The binder covers a long helical face of the bacterial protein SpoVG, a putative septation protein, along with neighbouring strands and loops. This surface mixes charged and polar side chains with hydrophobic ones.

Target sequence: MEVTEVRVFTVEEEKLKAYVTIIFDDCFVIRDLKVINGKTGLFVAMPSRKRKDGRFKDLAHPLDNETRKRIEDKVIEEYNKEILRKEVHNVKTDR

Starting nanobody sequence: EVQLVESGGGLVQPGGSLRLSCAASGFALSDSYTIGWVRRAPGKGEELVAYIMISTGSTWYADSVKGRFTISADISKNTAYLQMNSLRVEDTAVYYCARVGSYSSSDPNKVYWGQGTLVTVSS

A model of the two together, with the target as the first chain:
């Protein structure tokens, strides 16, 4: 099961940095992942549903750490690419 | 202080090769940054050319340069490289190196830019 496409939609918020869609094997899609700026850096939150008691439950998630890492790396790569793409107009300045 | 200094630009004939260097200071490439190259040509907009995600070694190339350019990094020299082969007149531009955040960055969407190096491809 391989990630074949990642779509990233960046947002201008302090903690929530992007909404993400992942396509596996060109045939299966998972929507509503998020790139979150956590205390120790960026991480990828799985799609989740708010329960009546206010807690969140993942709707989809990796079953092992290797798979989580592989997904997270692909998402962060696409996020960085999107940041670069949006910022190419700001060459030679701090932004 | 974070700095990126590009070098290796110059005048070259079509079909020639150049290797650009991006020397980093004020941070270590080993801290898992993404390093990219952007070019700006006269009368054209800016174009993202290539990047390397240091933590994974994963690379990406624009279709306009795929198969001709190779990005790499040397952690021990704290330097990224863009090897440009089979150069065309259309590759003439000022080339800028950029750094995009890390997993451990407190400002993950801050992009740091170099000052640029001019590449001219002309007969």
């Amino acid at each position: 099961m391989e990630v074949t496409e990642v779509r990233v939609f960046t947002v201008e918020e302090e903690k929530l940095k992007a909404y993400v869609t992942i396509i596996f094997d060109d045939c299966f899609v998972i929507r509503d992942l998020k790139v979150i700026n956590g205390k120790t850096g960026l991480f990828v939150a799985m799609p989740s549903r708010k329960r009546k008691d206010g807690r969140f439950k993942d709707l989809a998630h990796p079953l092992d750490n290797e798979t989580r890492k592989r997904i997270e790396d692909k998402v962060i790569e696409e996020y960085n690419k999107e940041i670069l793409r949006k910022e190419v107009h700001n060459v030679k300045t701090d932004r | 202080e974070v700095q990126l200094v590009e070098s290796g630009g110059g005048l070259v004939q079509p079909g020639g090769s150049l290797r650009l260097s991006c020397a980093a200071s004020g941070f270590a490439l080993s801290d898992s940054y993404t390093i990219g190259w952007v070019r700006r040509a006269p009368g054209k907009g800016e174009e993202l050319v290539a990047y390397i995600m240091i933590s994974t070694g994963s690379t990406w190339y624009a279709d306009s340069v795929k198969g001709r350019f190779t990005i790499s990094a040397d952690i021990s020299k704290n330097t990224a490289y863009l090897q440009m082969n089979s150069l065309r007149v259309e590759d003439t531009a000022v080339y800028y190196c950029a750094r995009v955040g890390s997993y451990s960055s407190s400002d993950p969407n801050k992009v740091y830019w170099g000052q640029g190096t001019l590449v001219t491809v002309s007969s």

Every structure here, and every gain, loss or tie in binding, is computed rather than measured. Residues are numbered sequentially along each chain, without an antibody numbering scheme. All mutations are in the binder, and each mutant is built on and compared with the parent sequence, meaning the best design so far.

Q: Would I regret ordering Ser58→Lys, Val100→Tyr and Lys110→Arg together?

A: Probably; predicted binding gets worse. In the parent sequence, Ser58 hydrogen-bonds to target Glu77, Val100 rests against target Asn80, Ile83 and Leu84, and Lys110 has no lasting contact. The mutant cannot be placed reliably, so crowding by the tyrosine is only a guess.

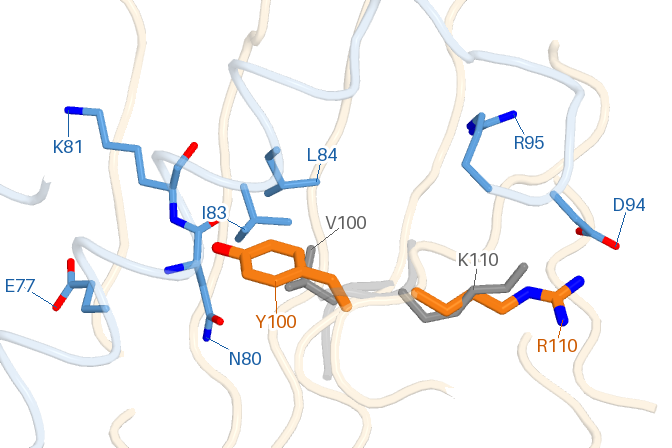
Val100→Tyr and Lys110→Arg are laid onto the parent's pose near target Asn80, Ile83 and Leu84, with old side chains gray, new ones orange and target residues blue. Throughout, dashed lines are the polar contacts of just the one model drawn; the text counts only contacts that most of the models share.

Q: What do Ala28→Ile, Thr34→Gln and Thr56→Ser mean for target engagement?

A: Weaker engagement is predicted. Ala28 makes no steady contact, but Thr34 in CDR1 hydrogen-bonds to target Asn80 and Thr56 in CDR2 leans on target Asp73. Replacing the threonines may spoil these close fits, though the mutant's position is too uncertain to tell.

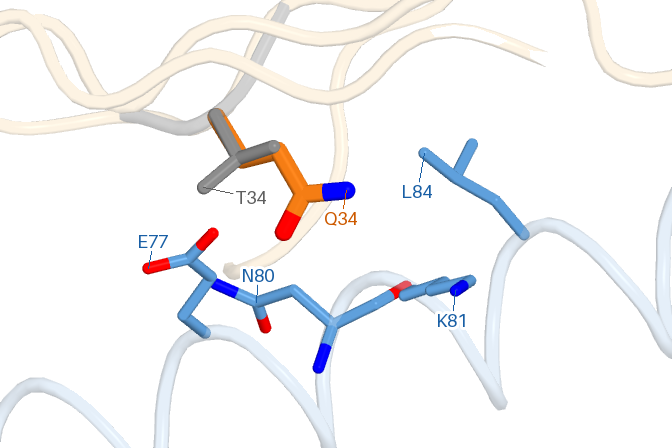
Thr34→Gln is laid onto the parent's pose beside target Glu77, Asn80 and Leu84.

Q: Does the binder bind better with Met53→Phe?

A: Yes, far better in the prediction, and this becomes the parent sequence. The CDR2 methionine touches target Ile76 and Glu77; the ring keeps both and adds target Asp73, plausibly covering the helix more snugly. Ser32 gains a backbone hydrogen bond to target Asn80, and Ser55 bonds to target Lys69 and Asp73. Glu46 loses its bond to target His89, and Pro108 its contact with target Leu42.

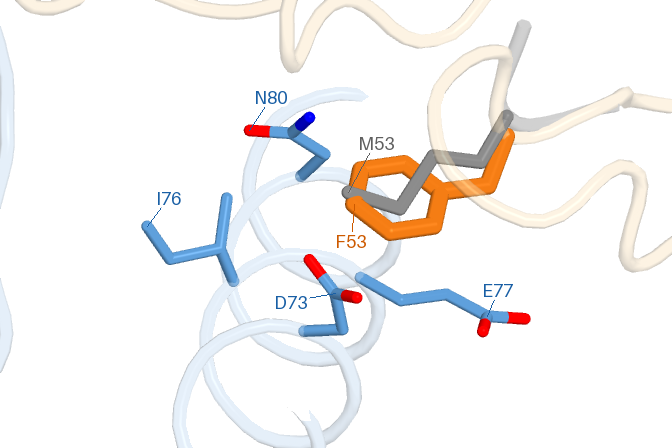
Met53→Phe is shown with target Asp73, Ile76 and Glu77.

Q: Assume Ser55→Lys, Val100→Leu and Val111→Ser are introduced. Is binding predicted to drop?

A: Yes, sharply. These replace Ser55, with its new hydrogen bonds, and two CDR3 valines lying against the helix, Val111 at target Glu87. No dependable pose emerges, so the loss cannot be traced to one mutation.

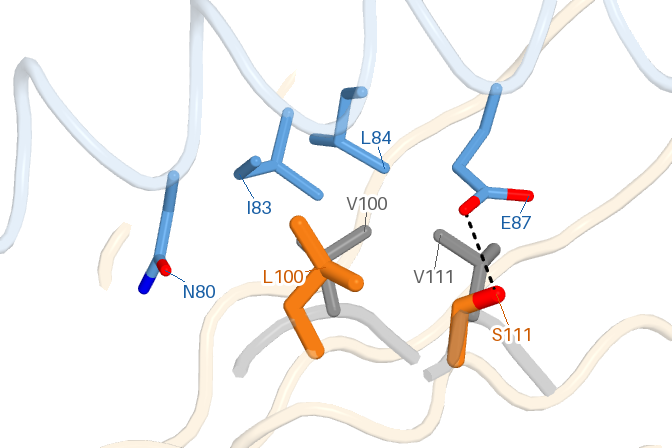
Val100→Leu and Val111→Ser are shown with target Asn80, Ile83, Leu84 and Glu87.

Q: What verdict would you give Ser32→Asp?

A: Unfavourable; computed binding goes down. This CDR1 position loses its backbone bond to target Asn80 and finds no other steady partner, although Pro108 regains target Leu42. A negative charge may be unwelcome near the acidic stretch of the helix.

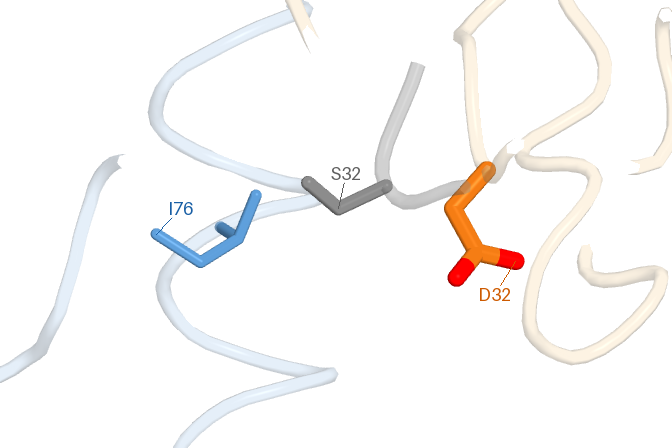
Ser32→Asp is shown with target Ile76.

Q: Does Ser32→Arg leave binding intact?

A: Yes, predicted binding is essentially untouched, and the parent sequence stays. Arginine keeps the bond to target Asn80, adding a salt bridge to target Glu72 and a hydrogen bond to the backbone of target Leu42. The cost of ordering and desolvating a long charged side chain may offset these gains.

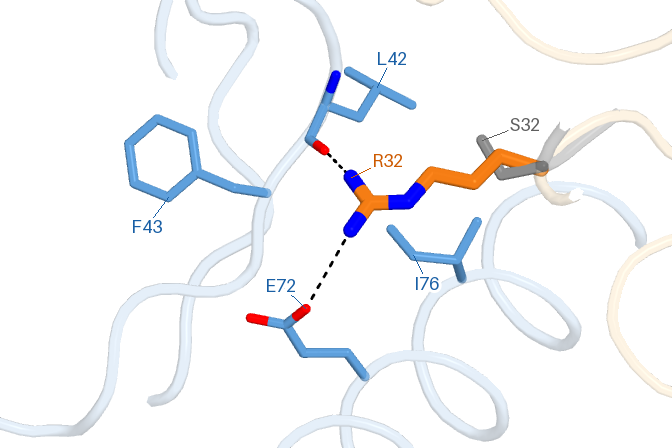
Ser32→Arg is shown with target Leu42, Glu72 and Ile76.

Q: Would I regret ordering Thr34→Leu, Phe53→Lys and Val111→Lys?

A: Probably; modelled binding gets worse. The pose shifts, and Leu34 touches target Asn80, Ile83 and Leu84 but lacks threonine's hydrogen bond. Lys53 only grazes the helix, Lys111 gives up target Glu87, and Tyr51 lets go of target Glu77. Nearby acidic residues apparently do not ensure that a lysine finds a partner.

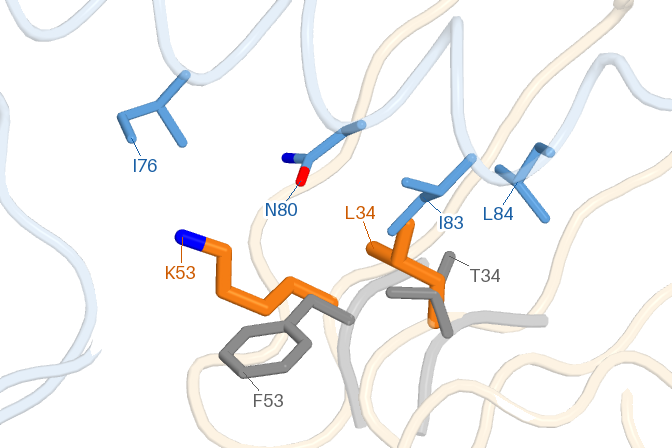
Thr34→Leu and Phe53→Lys are shown near target Ile76, Asn80 and Leu84, with the old binder laid onto the new pose.

Q: What consequence would you predict for Tyr103→Ile, Ser105→Pro and Pro108→Val?

A: Little change in engagement is expected, and the mutant is set aside. Faint CDR3 contacts become firmer: Ile103 and Pro105 make backbone hydrogen bonds to target Gly41 and Asn37 respectively, and Val108 settles against target Asn37, Gly41 and Leu42. However, Ser32 and Ser55 lose their bonds to the helix, which suggests a trade between two patches.

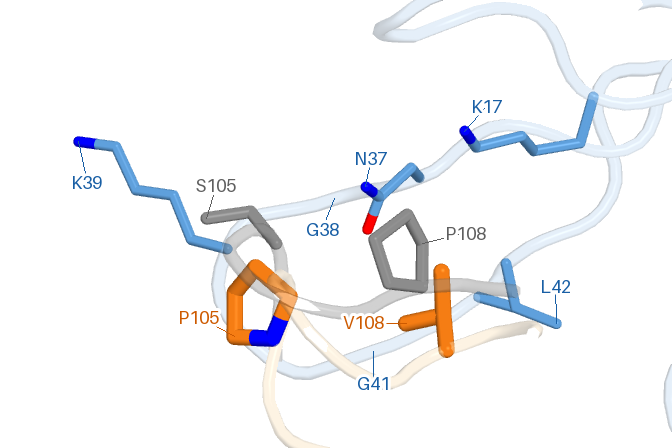
Pro108→Val and Ser105→Pro are shown with target Asn37, Lys39, Gly41 and Leu42.

Q: Does the binder bind better with Ser55→Asp, Tyr103→Glu and Ser105→Arg?

A: No, it is predicted to bind far worse. Ser55 bonds to target Lys69 and Asp73, while the other two only brush a target loop. Repulsion between Asp55 and target Asp73 is plausible, but there is no trustworthy pose to confirm it.

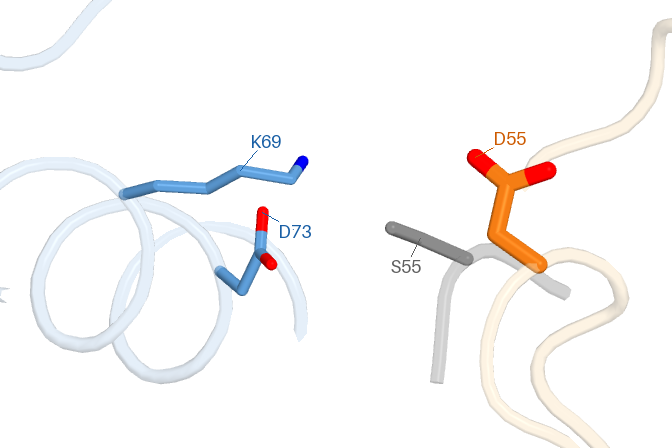
Ser55→Asp is shown with target Lys69 and Asp73.

Q: Assume Ser32→Arg, Tyr33→Leu and Asn109→Gly are introduced. Is binding predicted to drop?

A: No, it is predicted to rise, and all three enter the parent sequence. Arg32 now forms salt bridges with both Glu72 and Asp73 of the target and lies against its Ile76. Position 33 stays marginal, Gly109 gives up contact with target Lys17 and a bond to target Tyr79, and Ser55 loses its hydrogen bonds. Since arginine alone is neutral, its companions appear to matter, perhaps by letting the loops settle differently.

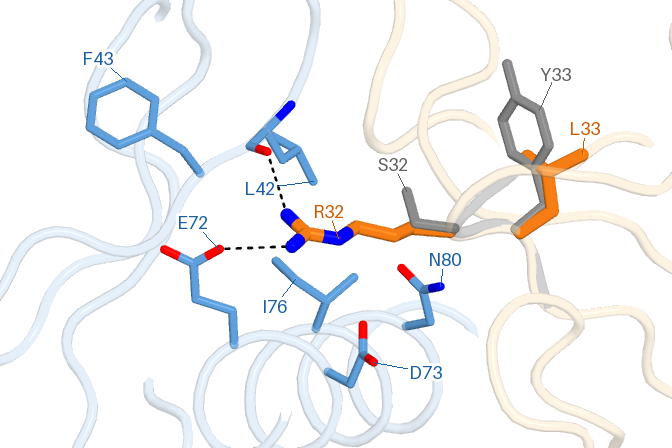
Ser32→Arg and Tyr33→Leu are shown with target Glu72, Asp73, Ile76 and Asn80.

Q: What verdict would you give Ser30→Gly, Ser105→Pro and Pro108→Val?

A: Neutral; computed binding is flat, and none is kept. Position 30 has no steady contact either way. Pro105 still meets target Asn37 and Lys39 but loses serine's bond to the latter's backbone, while Val108 adds target Lys17.

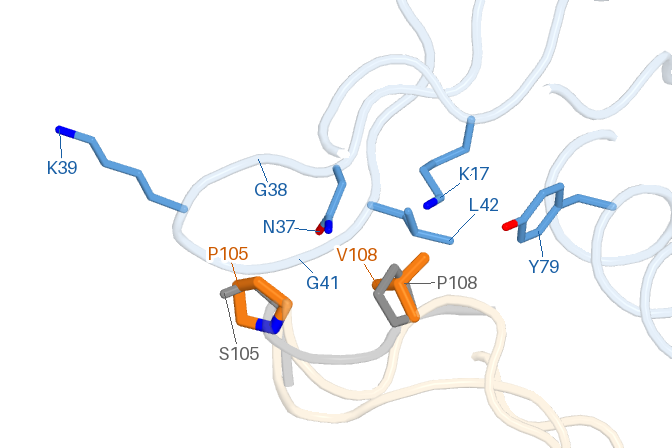
Pro108→Val and Ser105→Pro are shown with target Lys17, Asn37 and Lys39.

Q: Do Ala98→Phe, Pro108→Ser and Gly109→Phe leave binding intact?

A: No, they impair predicted binding. Phe98 reaches target Leu84, but Ser108 loses proline's contacts with target Asn37 and Leu42, and Phe109 finds no stable partner. The binder shifts and Arg32 loses its bond to target Asn80, so the added bulk may unseat the interface.

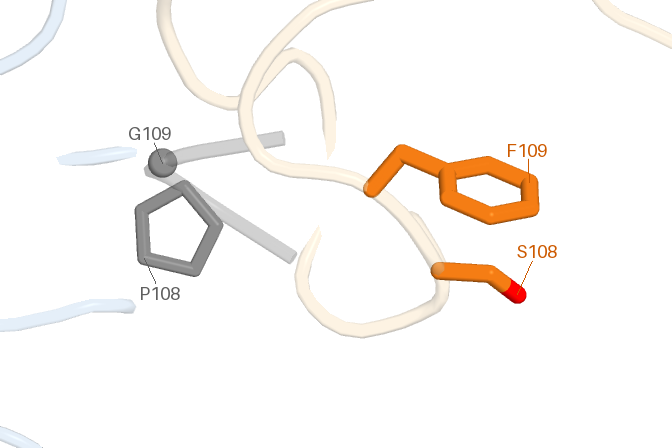
Pro108→Ser and Gly109→Phe are shown with the old binder laid onto the new pose and no target residue near enough to draw.

Q: Would I regret ordering Arg32→Ser, Phe53→Met and Ser102→Gly?

A: Probably; predicted binding gets much worse. The mutant removes both the arginine that pairs with target Glu72 and Asp73 and the ring over target Ile76, whereas Ser102 only skims target Gly41 and Leu42. The two reversions are the likelier cause, though no reliable pose is found.

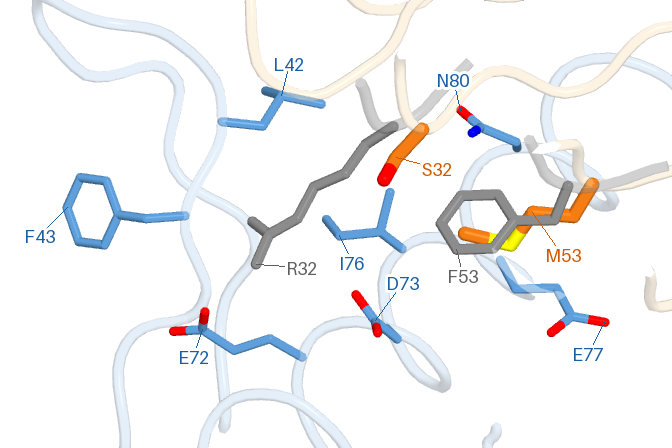
Phe53→Met and Arg32→Ser are shown with target Glu72, Asp73, Ile76 and Glu77.

Q: What do Asp31→Gly, Ser105→Pro and Pro108→Val mean for target engagement?

A: Stronger engagement is predicted, making this the parent sequence. Pro105 again drops a hydrogen bond, Val108 again adds target Lys17, and framework Arg40 gains a bond to the backbone of target Val91. The same CDR3 pair is neutral alongside Ser30→Gly, which points to a role for Asp31→Gly. Position 31 has no steady contact before or after, so any effect is presumably indirect, through charge or loop flexibility.

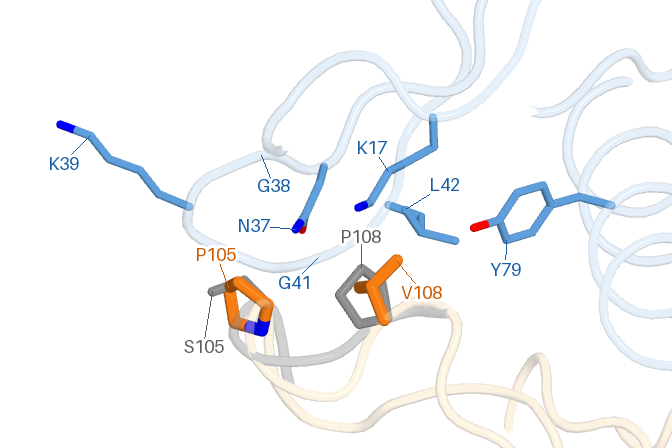
Pro108→Val and Ser105→Pro are shown with target Lys17, Asn37, Lys39 and Leu42.

Q: Does the binder bind better with Phe53→Leu, Ser55→His and Val108→Trp?

A: No, far worse in the model. Leu53 keeps target Glu77 but loses target Asp73 and Ile76, and neighbouring Tyr51 and Thr56 each lose an interaction. His55 bonds to target Asp73, and Trp108 trades target Lys17 for target Gly41. Looser CDR2 packing may be responsible, although no mutation is isolated.

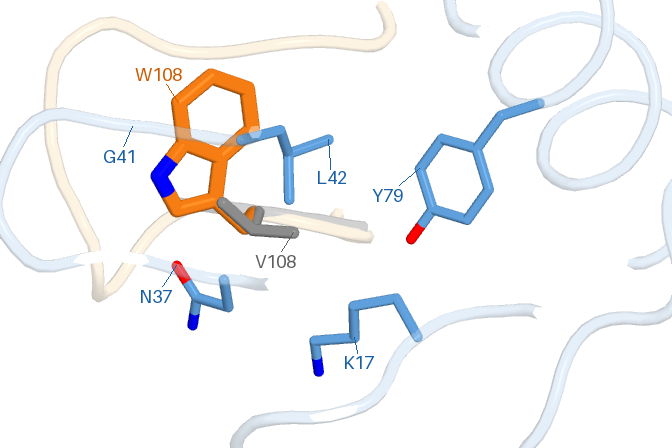
Val108→Trp is shown with target Lys17, Asn37, Gly41 and Leu42.

Q: Assume Leu33→Ile, Phe53→Tyr and Ser55→Arg are introduced. Is binding predicted to drop?

A: No, it is predicted to stay level, and the parent sequence stands. Tyr53 preserves the ring's contacts and hydrogen-bonds to target Asp73, which also forms a salt bridge with Arg55. Ile33 remains peripheral. Keeping the ring seems to matter more than adding polar bonds.

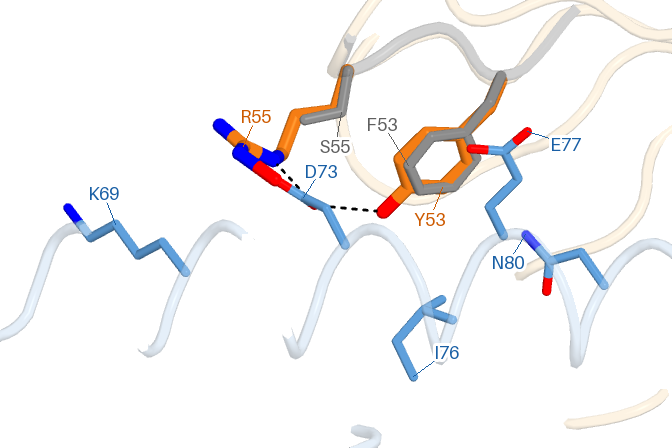
Phe53→Tyr and Ser55→Arg are shown with target Asp73, Ile76 and Glu77.

The best design overall carries Asp31→Gly, Ser32→Arg, Tyr33→Leu, Met53→Phe, Ser105→Pro, Pro108→Val and Asn109→Gly. It is predicted to bind far better than the start, with a confidently modelled interface.

Final sequence: EVQLVESGGGLVQPGGSLRLSCAASGFALSGRLTIGWVRRAPGKGEELVAYIFISTGSTWYADSVKGRFTISADISKNTAYLQMNSLRVEDTAVYYCARVGSYSPSDVGKVYWGQGTLVTVSS

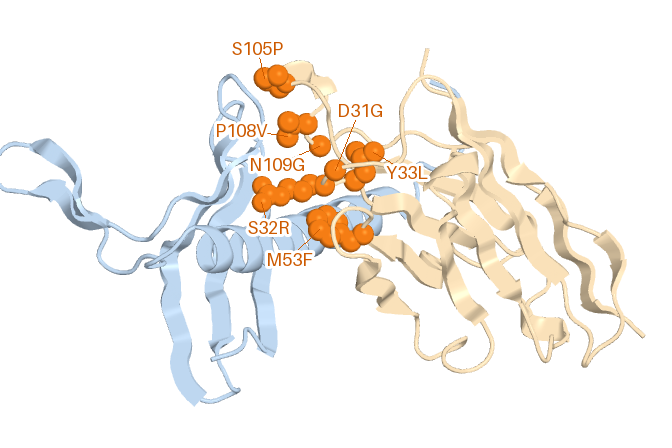
The whole final complex is shown with the target pale blue, the binder pale orange and side chains that differ from the start as orange spheres.

The predictions favor an aromatic ring at binder position 53, lying across target Asp73, Ile76 and Glu77. Phenylalanine is the only gain isolated by a single mutation, and tyrosine appears tolerated. They also favor Arg32 facing target Glu72 and Asp73, when accompanied by Leu33 and Gly109. Compact Pro105 and Val108 suit the patch around target Asn37, though they bring a gain only together with Gly31.

Along the rest of the helix, the favored design keeps Tyr51 and Ser58 hydrogen-bonded to target Glu77, Thr34 bonded to target Asn80, Val100 against target Ile83 and Leu84, and Val111 and framework Trp113 against target Glu87. The predictions disfavor aspartate at binder position 32. Less certainly, because the mutations come in groups, they argue against losing the ring at 53, enlarging 34 or 100, and putting polar side chains at 108 or 111.